Mutations in a nanobody against a Pleosporales AA1-like domain protein

The starting design is a 113-residue nanobody that sits on strands and neighboring loops of an AA1-like domain-containing protein from Pleosporales. Every structure here is modelled, and every effect on binding comes from calculation rather than experiment.

Target: MRFSTALVSLAATLPLVSAVDFNSFNDPQCNGFQEHYHLNPNSKGNLADTRRSFLVNGAQAGCHLKFYTGLNQAPNDGSTLSFTTETDNECYWTSDNRQFRSFGFYCP

Starting nanobody: DVQLVESGGGLVQPGGSLRLSCAASESTFSLRNYAWYRQGPGEQRELVAVINPIGGTYYADSVKGRFTISRDNAKNMVYLLMSNLRPEDTAVYYCNRFRGSPWGQGTQVTVSS

Predicted structure:
């Protein structure tokens, strides 16, 4: 007596990566020289140079970006720029013309 | 759609102060950049000030130190406090999303002795 066991094929579903896209800018108000970044959740990194403003152009709900004045996310003492990534085409900068050098993309 | 209604313009003497108000009718107000622009007689519209969702500001050099942009997210309001006004500040002032359209009717500010 033979019973064929149907193998449930494990389709490898690639997880839909919840990424953010943003541009960094030399000047406030998203002006001047810009570079593009595409980040996976919980990514950290250094900007290529000091930057003053950031534009989200690939929003990701439930997450936020944080920018730091030093390399490697330093310092984390209120000298940072932080915002939710829920909305496309909005520009972020600080009034005191602060320059940033590193970032983190944080998702719960 | 977004509706922006400017108010608070008027006639003021040089050195005087005036506060402009902008009522925004949109649910995403707290997430948006807003700006004040102005257009003098025969001139192009120019950026005066910008405020982003987290309170970051920018001012044109011609108004820096004299004008203050602010926002009240609970009331969906943007303000422009103008101090030490000069005749060259005479213009129609417009509120909009930063780099937004279309334009409202604006509010006239006239600085004259």
């Amino acid at each position: 007596m033979r019973f064929s066991t149907a193998l449930v094929s494990l389709a490898a579903t690639l997880p839909l990566v919840s990424a953010v896209d943003f541009n960094s800018f030399n000047d406030p108000q998203c002006n001047g020289f810009q570079e593009h970044y595409h980040l996976n959740p919980n990514s950290k990194g250094n900007l290529a140079d000091t930057r003053r403003s950031f534009l989200v152009n690939g929003a990701q709900a439930g997450c936020h970006l944080k920018f730091y004045t030093g390399l490697n996310q330093a310092p984390n003492d209120g000298s940072t720029l932080s915002f939710t990534t829920e909305t496309d085409n909005e520009c972020y900068w600080t009034s005191d013309n602060r320059q940033f050098r590193s970032f983190g993309f944080y998702c719960p | 759609d977004v509706q922006l209604v400017e108010s608070g313009g008027g006639l003021v003497q040089p050195g005087g102060s005036l506060r402009l108000s902008c009522a925004a009718s949109e649910s995403t107000f707290s997430l948006r950049n807003y700006a004040w622009y102005r257009q003098g007689p025969g001139e192009q519209r120019e950026l005066v000030a910008v405020i982003n969702p987290i309170g970051g500001t920018y001012y044109a050099d011609s108004v820096k130190g004299r004008f203050t942009i602010s926002r009240d997210n609970a009331k969906n309001m943007v303000y422009l406090l103008m101090s030490n006004l000069r005749p060259e500040d005479t213009a129609v002032y417009y509120c909009n999303r930063f780099r937004g359209s279309p334009w409202g009717q604006g509010t006239q500010v006239t600085v004259s002795s």

Numbering is sequential along each chain, not by an antibody scheme. In CDR1, Arg32 and Asn33 meet target Glu90 and Cys91. CDR2 runs along target Tyr92 to Ser95 and also reaches Leu81 and Gln29. In CDR3, Phe98 and Arg99 contact the target loop bearing Gln29 and Asn31. Each mutant is built on and compared with the reference, the best design so far. All mutations are in the nanobody.

Mutant 1. Leu31Arg replaces a CDR1 residue that grazes target Thr87, Glu90 and Tyr92, and Tyr58Ala removes a CDR2 ring lying against target Gln29 and Trp93. The pair wins on predicted affinity and becomes the reference. Arg31 rests on target Glu86, and Ala58 still touches Gln29. Binder Arg32 gains a salt bridge and a backbone hydrogen bond with target Asp88, and binder Asn33 packs against Glu90. Extra positive charge plausibly suits this acidic loop, but neither mutation can be credited alone.

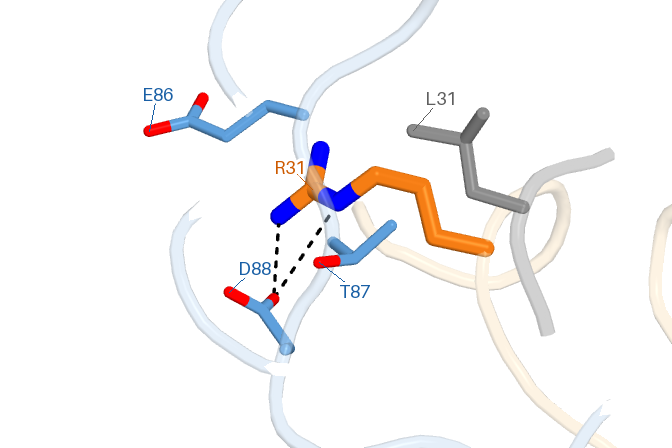
Leu31Arg beside target Glu86, Thr87 and Asp88, with the old side chain gray, the new one orange and target residues blue. Throughout, dashed lines are the polar contacts of just the one model drawn; the description keeps to bonds found in a majority of the models.

Mutant 2. Thr57Leu and Arg99Leu replace two hydrogen bonders: Thr57 bonds to target Trp93 and Ser95, and Arg99 to target Asn31 and the Gln29 backbone. On this prediction, the pair would make binding much weaker. No reliable pose emerges. Leucine side chains cannot hydrogen-bond, which could matter at either site.

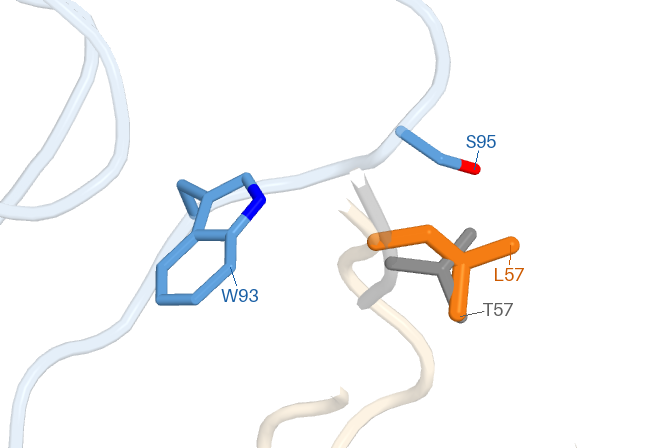
Thr57Leu with target Trp93 and Ser95.

Mutant 3. Arg99Lys keeps the charge of the residue that bonds to target Gln29 and Asn31. The complex is likely looser than with the reference. Lys99 finds no lasting contact, and binder Arg32 loses its salt bridge to target Asp88, although binder Arg31 now touches Thr87. Charge alone seems insufficient: arginine's longer reach and several hydrogen-bond donors probably matter.

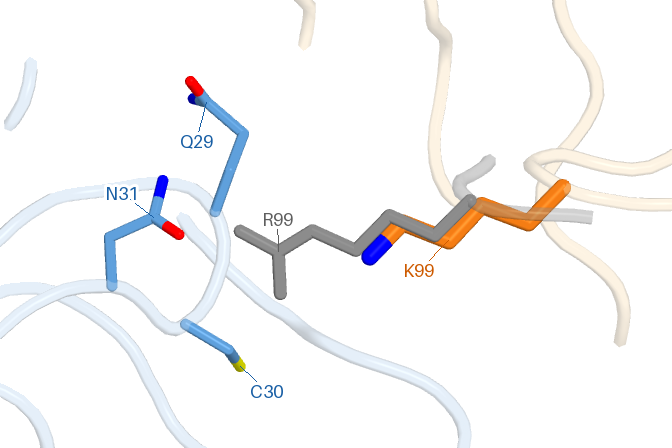
Arg99Lys with target Gln29, Cys30 and Asn31.

Mutant 4. Ile54Ser changes the residue nestled against target Leu81 and Tyr92, and Thr57Ile the one bonded to target Trp93 and Ser95. In the model, this looks like a far worse binder than the reference. Its placement is uncertain. Serine gives up hydrophobic surface and isoleucine gives up a hydroxyl, and either loss could be responsible.

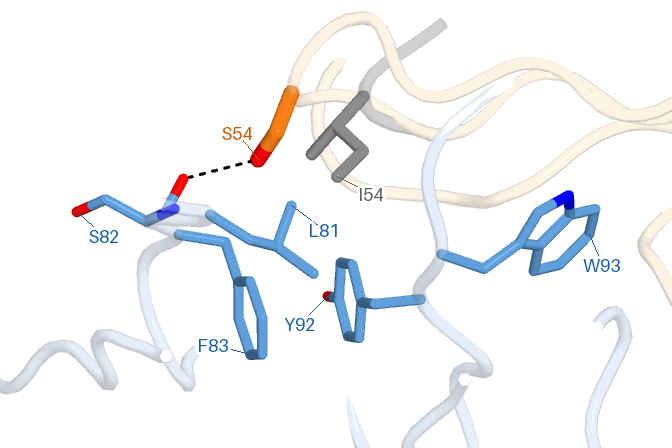
Ile54Ser with target Leu81, Ser82, Phe83, Tyr92 and Trp93.

Mutant 5. The binder is altered by Phe98His, where the phenyl ring lies against target Gln29. Its predicted grip is thereby greatly loosened. The model cannot settle on a pose. A smaller, more polar ring may pack less well or shift CDR3, though that one contact hardly explains so large an effect.

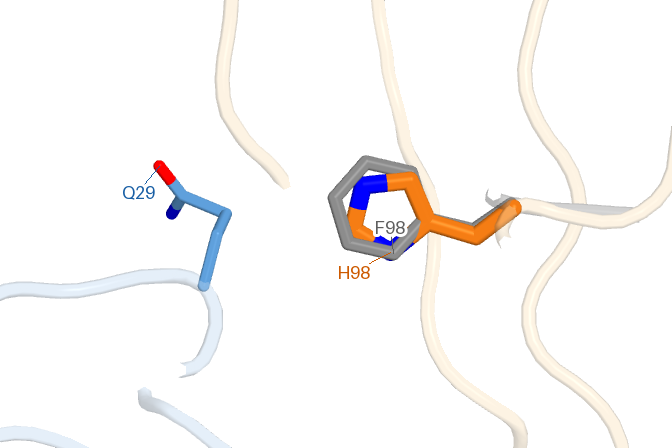
Phe98His, overlaid on the reference pose, with target Gln29.

Mutant 6. Val50Ser puts a hydroxyl on a CDR2 position that touches target Trp93. The mutant performs better than the reference in the calculation and takes its place. Ser50 keeps the Trp93 contact and adds a hydrogen bond to target Gln29. The gain probably comes from giving that amide a partner, which valine's side chain cannot do.

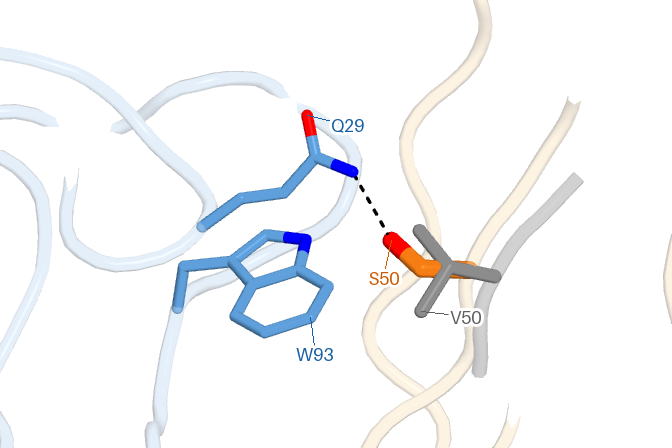
Val50Ser with target Gln29 and Trp93.

Mutant 7. Arg32Tyr replaces a residue that touches target Thr87, bonds to the Asp88 backbone and forms a salt bridge with Glu90. Asn52Thr replaces one that packs against target Trp93 and bonds to its backbone. Against the reference, the pair loses heavily on predicted affinity. No dependable complex is modelled. The missing charge, threonine's shorter reach, or both could be the cause.

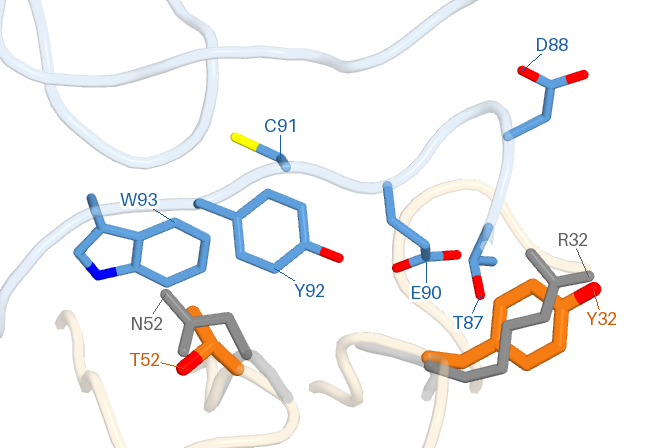
Asn52Thr and Arg32Tyr, overlaid on the reference pose, with target Thr87, Asp88 and Glu90 to Trp93.

Mutant 8. Asn33Asp and Asn52Ser exchange two amides, the first contacting target Glu90 and the Cys91 backbone, the second target Trp93. Together they are expected to make binding much weaker. The docking is unresolved. Aspartate would bring negative charge beside Glu90, and serine may be too short to reach the Trp93 backbone, but their effects cannot be separated.

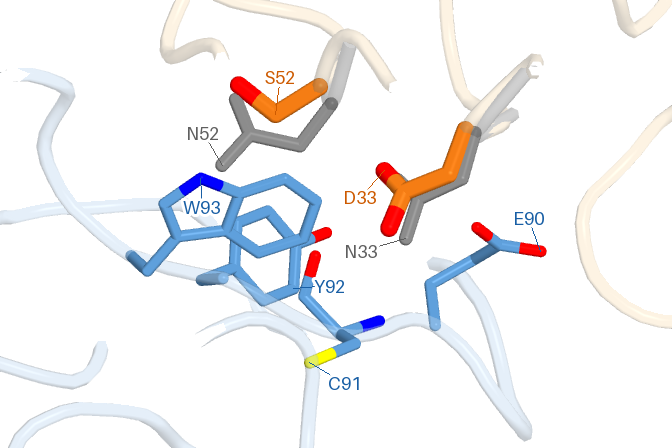
Asn33Asp and Asn52Ser, overlaid on the reference pose, with target Glu90 to Trp93.

Mutant 9. Asn52Tyr, on its own, puts an aromatic ring where the amide bonds to the target Trp93 backbone. The complex is likely far looser than with the reference. No convincing pose is found. Tyrosine presumably cannot reproduce that short-range hydrogen bond and may crowd the target strand.

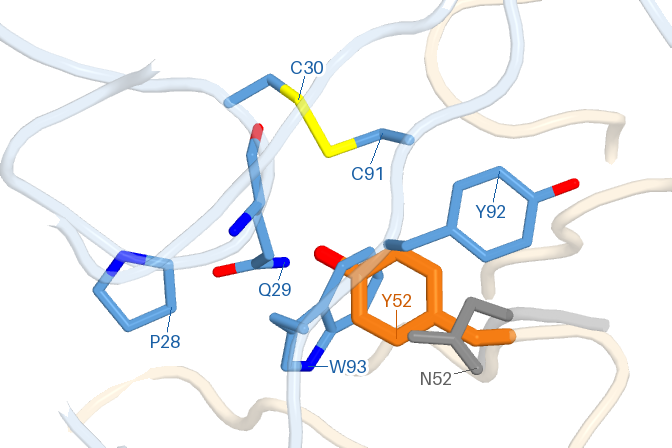
Asn52Tyr, overlaid on the reference pose, with target Pro28 to Cys30 and Cys91 to Trp93.

Mutant 10. Asn52Trp places a still larger ring at the same contact with target Trp93. By prediction, it looks like a much poorer binder than the reference. Its position on the target is undetermined. Any stacking between the two tryptophans apparently cannot make up for a compact, well-placed amide.

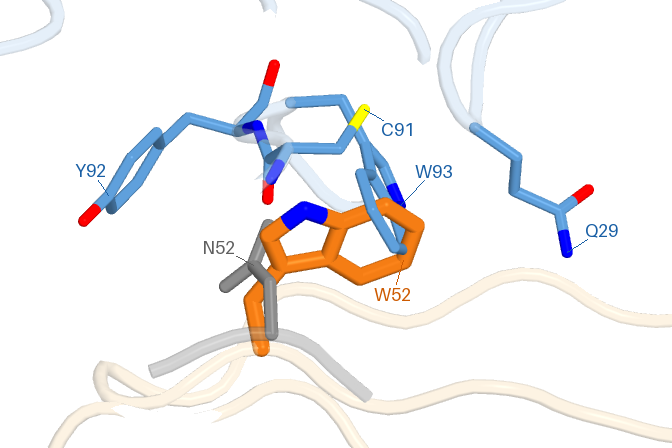
Asn52Trp, overlaid on the reference pose, with target Gln29, Cys91, Tyr92 and Trp93.

Mutant 11. The binder takes Thr57Asn, at the hydrogen bonds to target Trp93 and Ser95, and Arg99Pro, at those to target Asn31 and the backbone of Gln29 and Cys30. Its computed hold slackens sharply. The model offers no trustworthy pose. Proline has no donors and could bend CDR3, while asparagine may not match threonine's geometry; either might account for the loss.

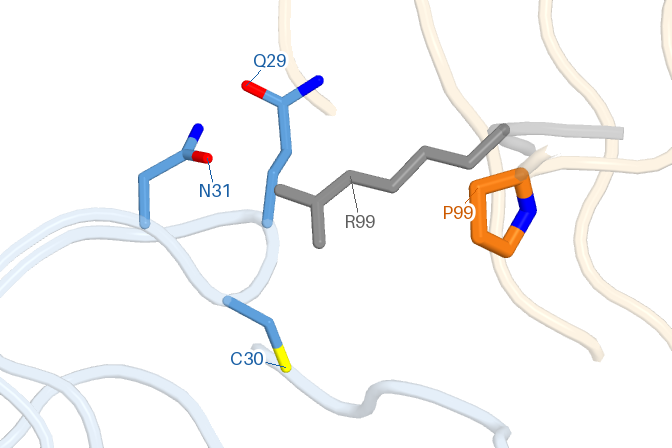
Arg99Pro, overlaid on the reference pose, with target Gln29, Cys30 and Asn31.

Mutant 12. Ala58Lys lengthens a residue that, in the current reference, touches both target Gln29 and Trp93. The mutant is predicted to perform far worse than the reference. Lys58 lies against target Pro28 and Gln29 but leaves Trp93, while binder Arg31 gains a bond to the Glu86 backbone. A charged group with no acidic partner may be costly here, though the contacts do not explain the size of the drop.

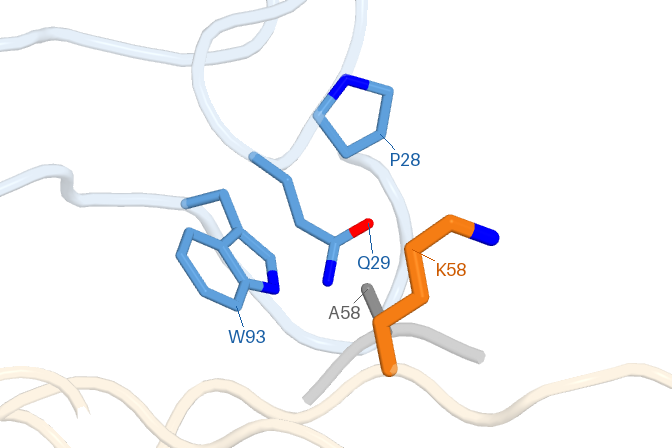
Ala58Lys with target Pro28, Gln29 and Trp93.

Mutant 13. Ser50Val restores valine at the contact with target Gln29 and Trp93, and Ile54Leu swaps isomers against target Leu81 and Tyr92. The pair falls far behind the reference on predicted affinity. No well-defined pose results. Mutant 1 docks with Val50 and differs from this one only at position 54, so leucine is implicated. That site seems to need isoleucine's shape as well as its hydrophobicity.

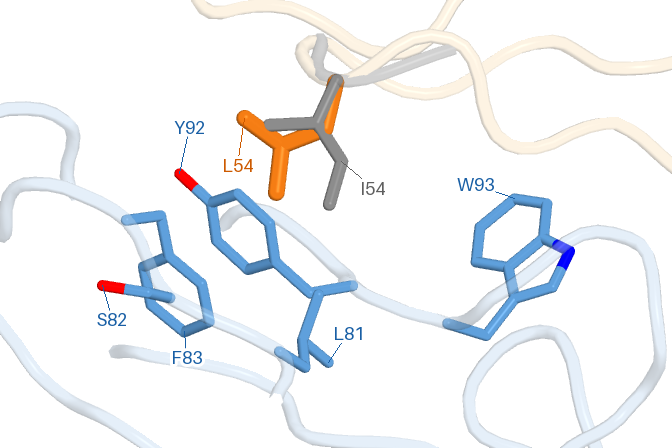
Ile54Leu with target Leu81, Ser82, Phe83, Tyr92 and Trp93.

Mutant 14. Asn33Ser shortens a residue that packs against target Glu90, bonds to it through the main chain and also bonds to the Cys91 backbone. On this prediction, it would make binding much stronger, and it becomes the reference. Ser33 keeps the main-chain bond and trades the Cys91 bond for a second one to Glu90. Binder Pro53 now packs against Glu90, while binder Arg32 stops doing so but keeps its salt bridge. A small hydroxyl probably accommodates the glutamate better than the amide does.

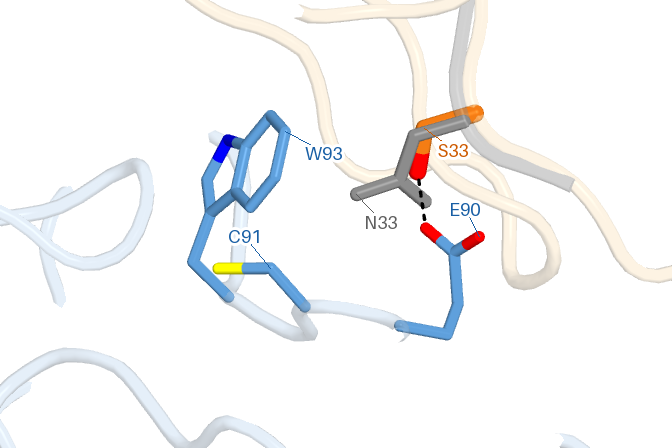
Asn33Ser with target Glu90, Cys91 and Trp93.

Mutant 15. Asn52Trp returns, now alongside Ser33, again replacing the amide that contacts target Trp93. The complex is likely much looser than with the reference. Once more the pose is unreliable, suggesting that the change in CDR1 does nothing to make room for a bulky residue at 52.

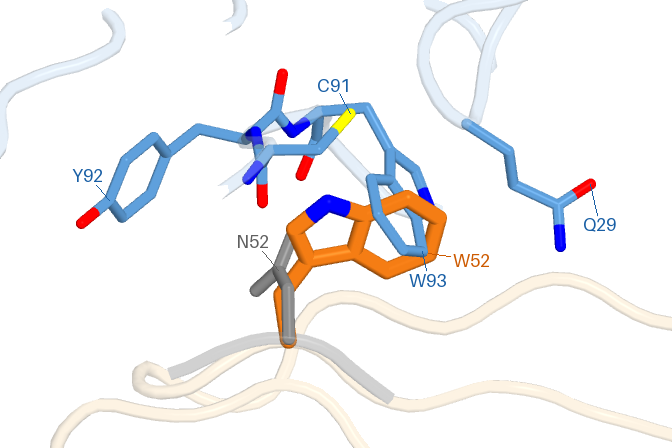
Asn52Trp, overlaid on the reference pose, with target Gln29, Cys91, Tyr92 and Trp93.

Mutant 16. Arg32Tyr is now made alone. The arginine touches target Thr87, bonds to the backbone of Asp88 and Asn89, and pairs with Glu90. In the model, the mutant looks like a far worse binder than the reference. Tyr32 lies against Thr87 and Glu90 without the salt bridge or backbone bonds, and binder Arg31 loses its hydrogen bond to Thr87. Packing apparently cannot replace charge and hydrogen bonding on this loop.

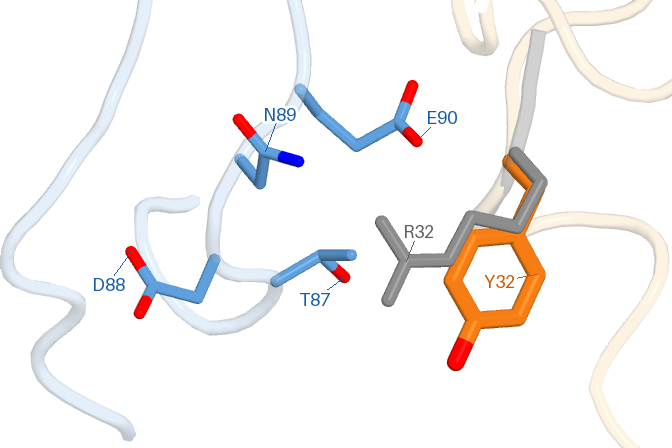
Arg32Tyr with target Thr87, Asp88, Asn89 and Glu90.

Mutant 17. The binder is altered by Gly55His and Gly56Arg in the CDR2 turn, where Gly55 only brushes target Ser95 and Gly56 skims target Trp93 to Ser95. Its expected grip is thereby much weakened. No credible pose is obtained. The turn may need glycine's flexibility or lack room for side chains, but which position matters is unresolved.

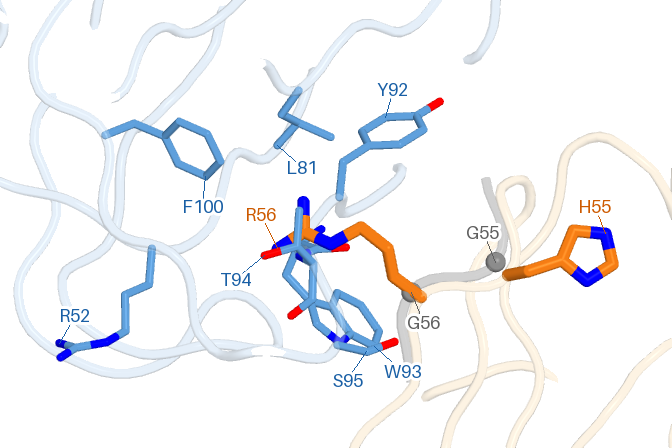
Gly56Arg and Gly55His, overlaid on the reference pose, with target Arg52, Leu81, Tyr92 to Ser95 and Phe100.

The best design overall is mutant 14, carrying Leu31Arg, Asn33Ser, Val50Ser and Tyr58Ala. Its interface is modelled with confidence, and it is predicted to bind far better than the start.

Final nanobody: DVQLVESGGGLVQPGGSLRLSCAASESTFSRRSYAWYRQGPGEQRELVASINPIGGTAYADSVKGRFTISRDNAKNMVYLLMSNLRPEDTAVYYCNRFRGSPWGQGTQVTVSS

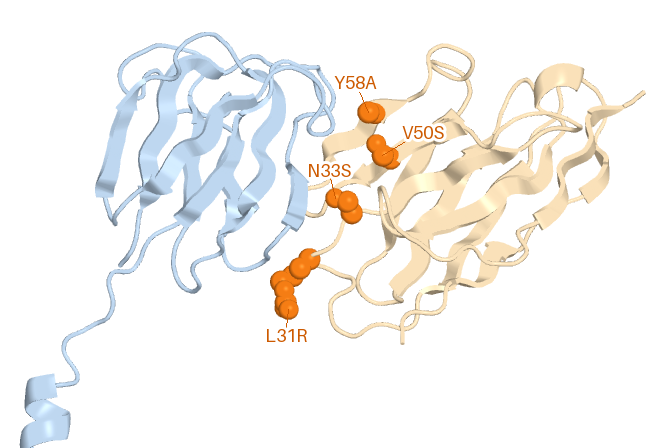
The whole final complex, with the target pale blue, the binder pale orange and side chains that differ from the start as orange spheres.

Against the acidic target stretch from Glu86 to Glu90, the predictions favor positive charge and hydrogen-bond donors: binder Arg32 and Ser33 engage Glu90, and Arg31, never tested alone, forms a salt bridge with Glu86. Along target Tyr92 to Ser95 they favor a close-fitting CDR2, with Ile54 against Leu81 and Tyr92, Asn52 bonded to the Trp93 backbone, and Thr57 bonded to Ser95. Around target Gln29 they favor a small hydroxyl at binder position 50, phenylalanine at 98 and arginine at 99, with alanine accommodated at 58.

They disfavor large rings at binder position 52, tyrosine at 32 and lysine at 58, as well as the seemingly conservative Ile54Leu, Phe98His and Arg99Lys. Keeping Thr57 and the glycines at 55 and 56 is prudent, though those positions change only in double mutants. Both single mutations that improve predicted binding install a serine that makes a new hydrogen bond to the target.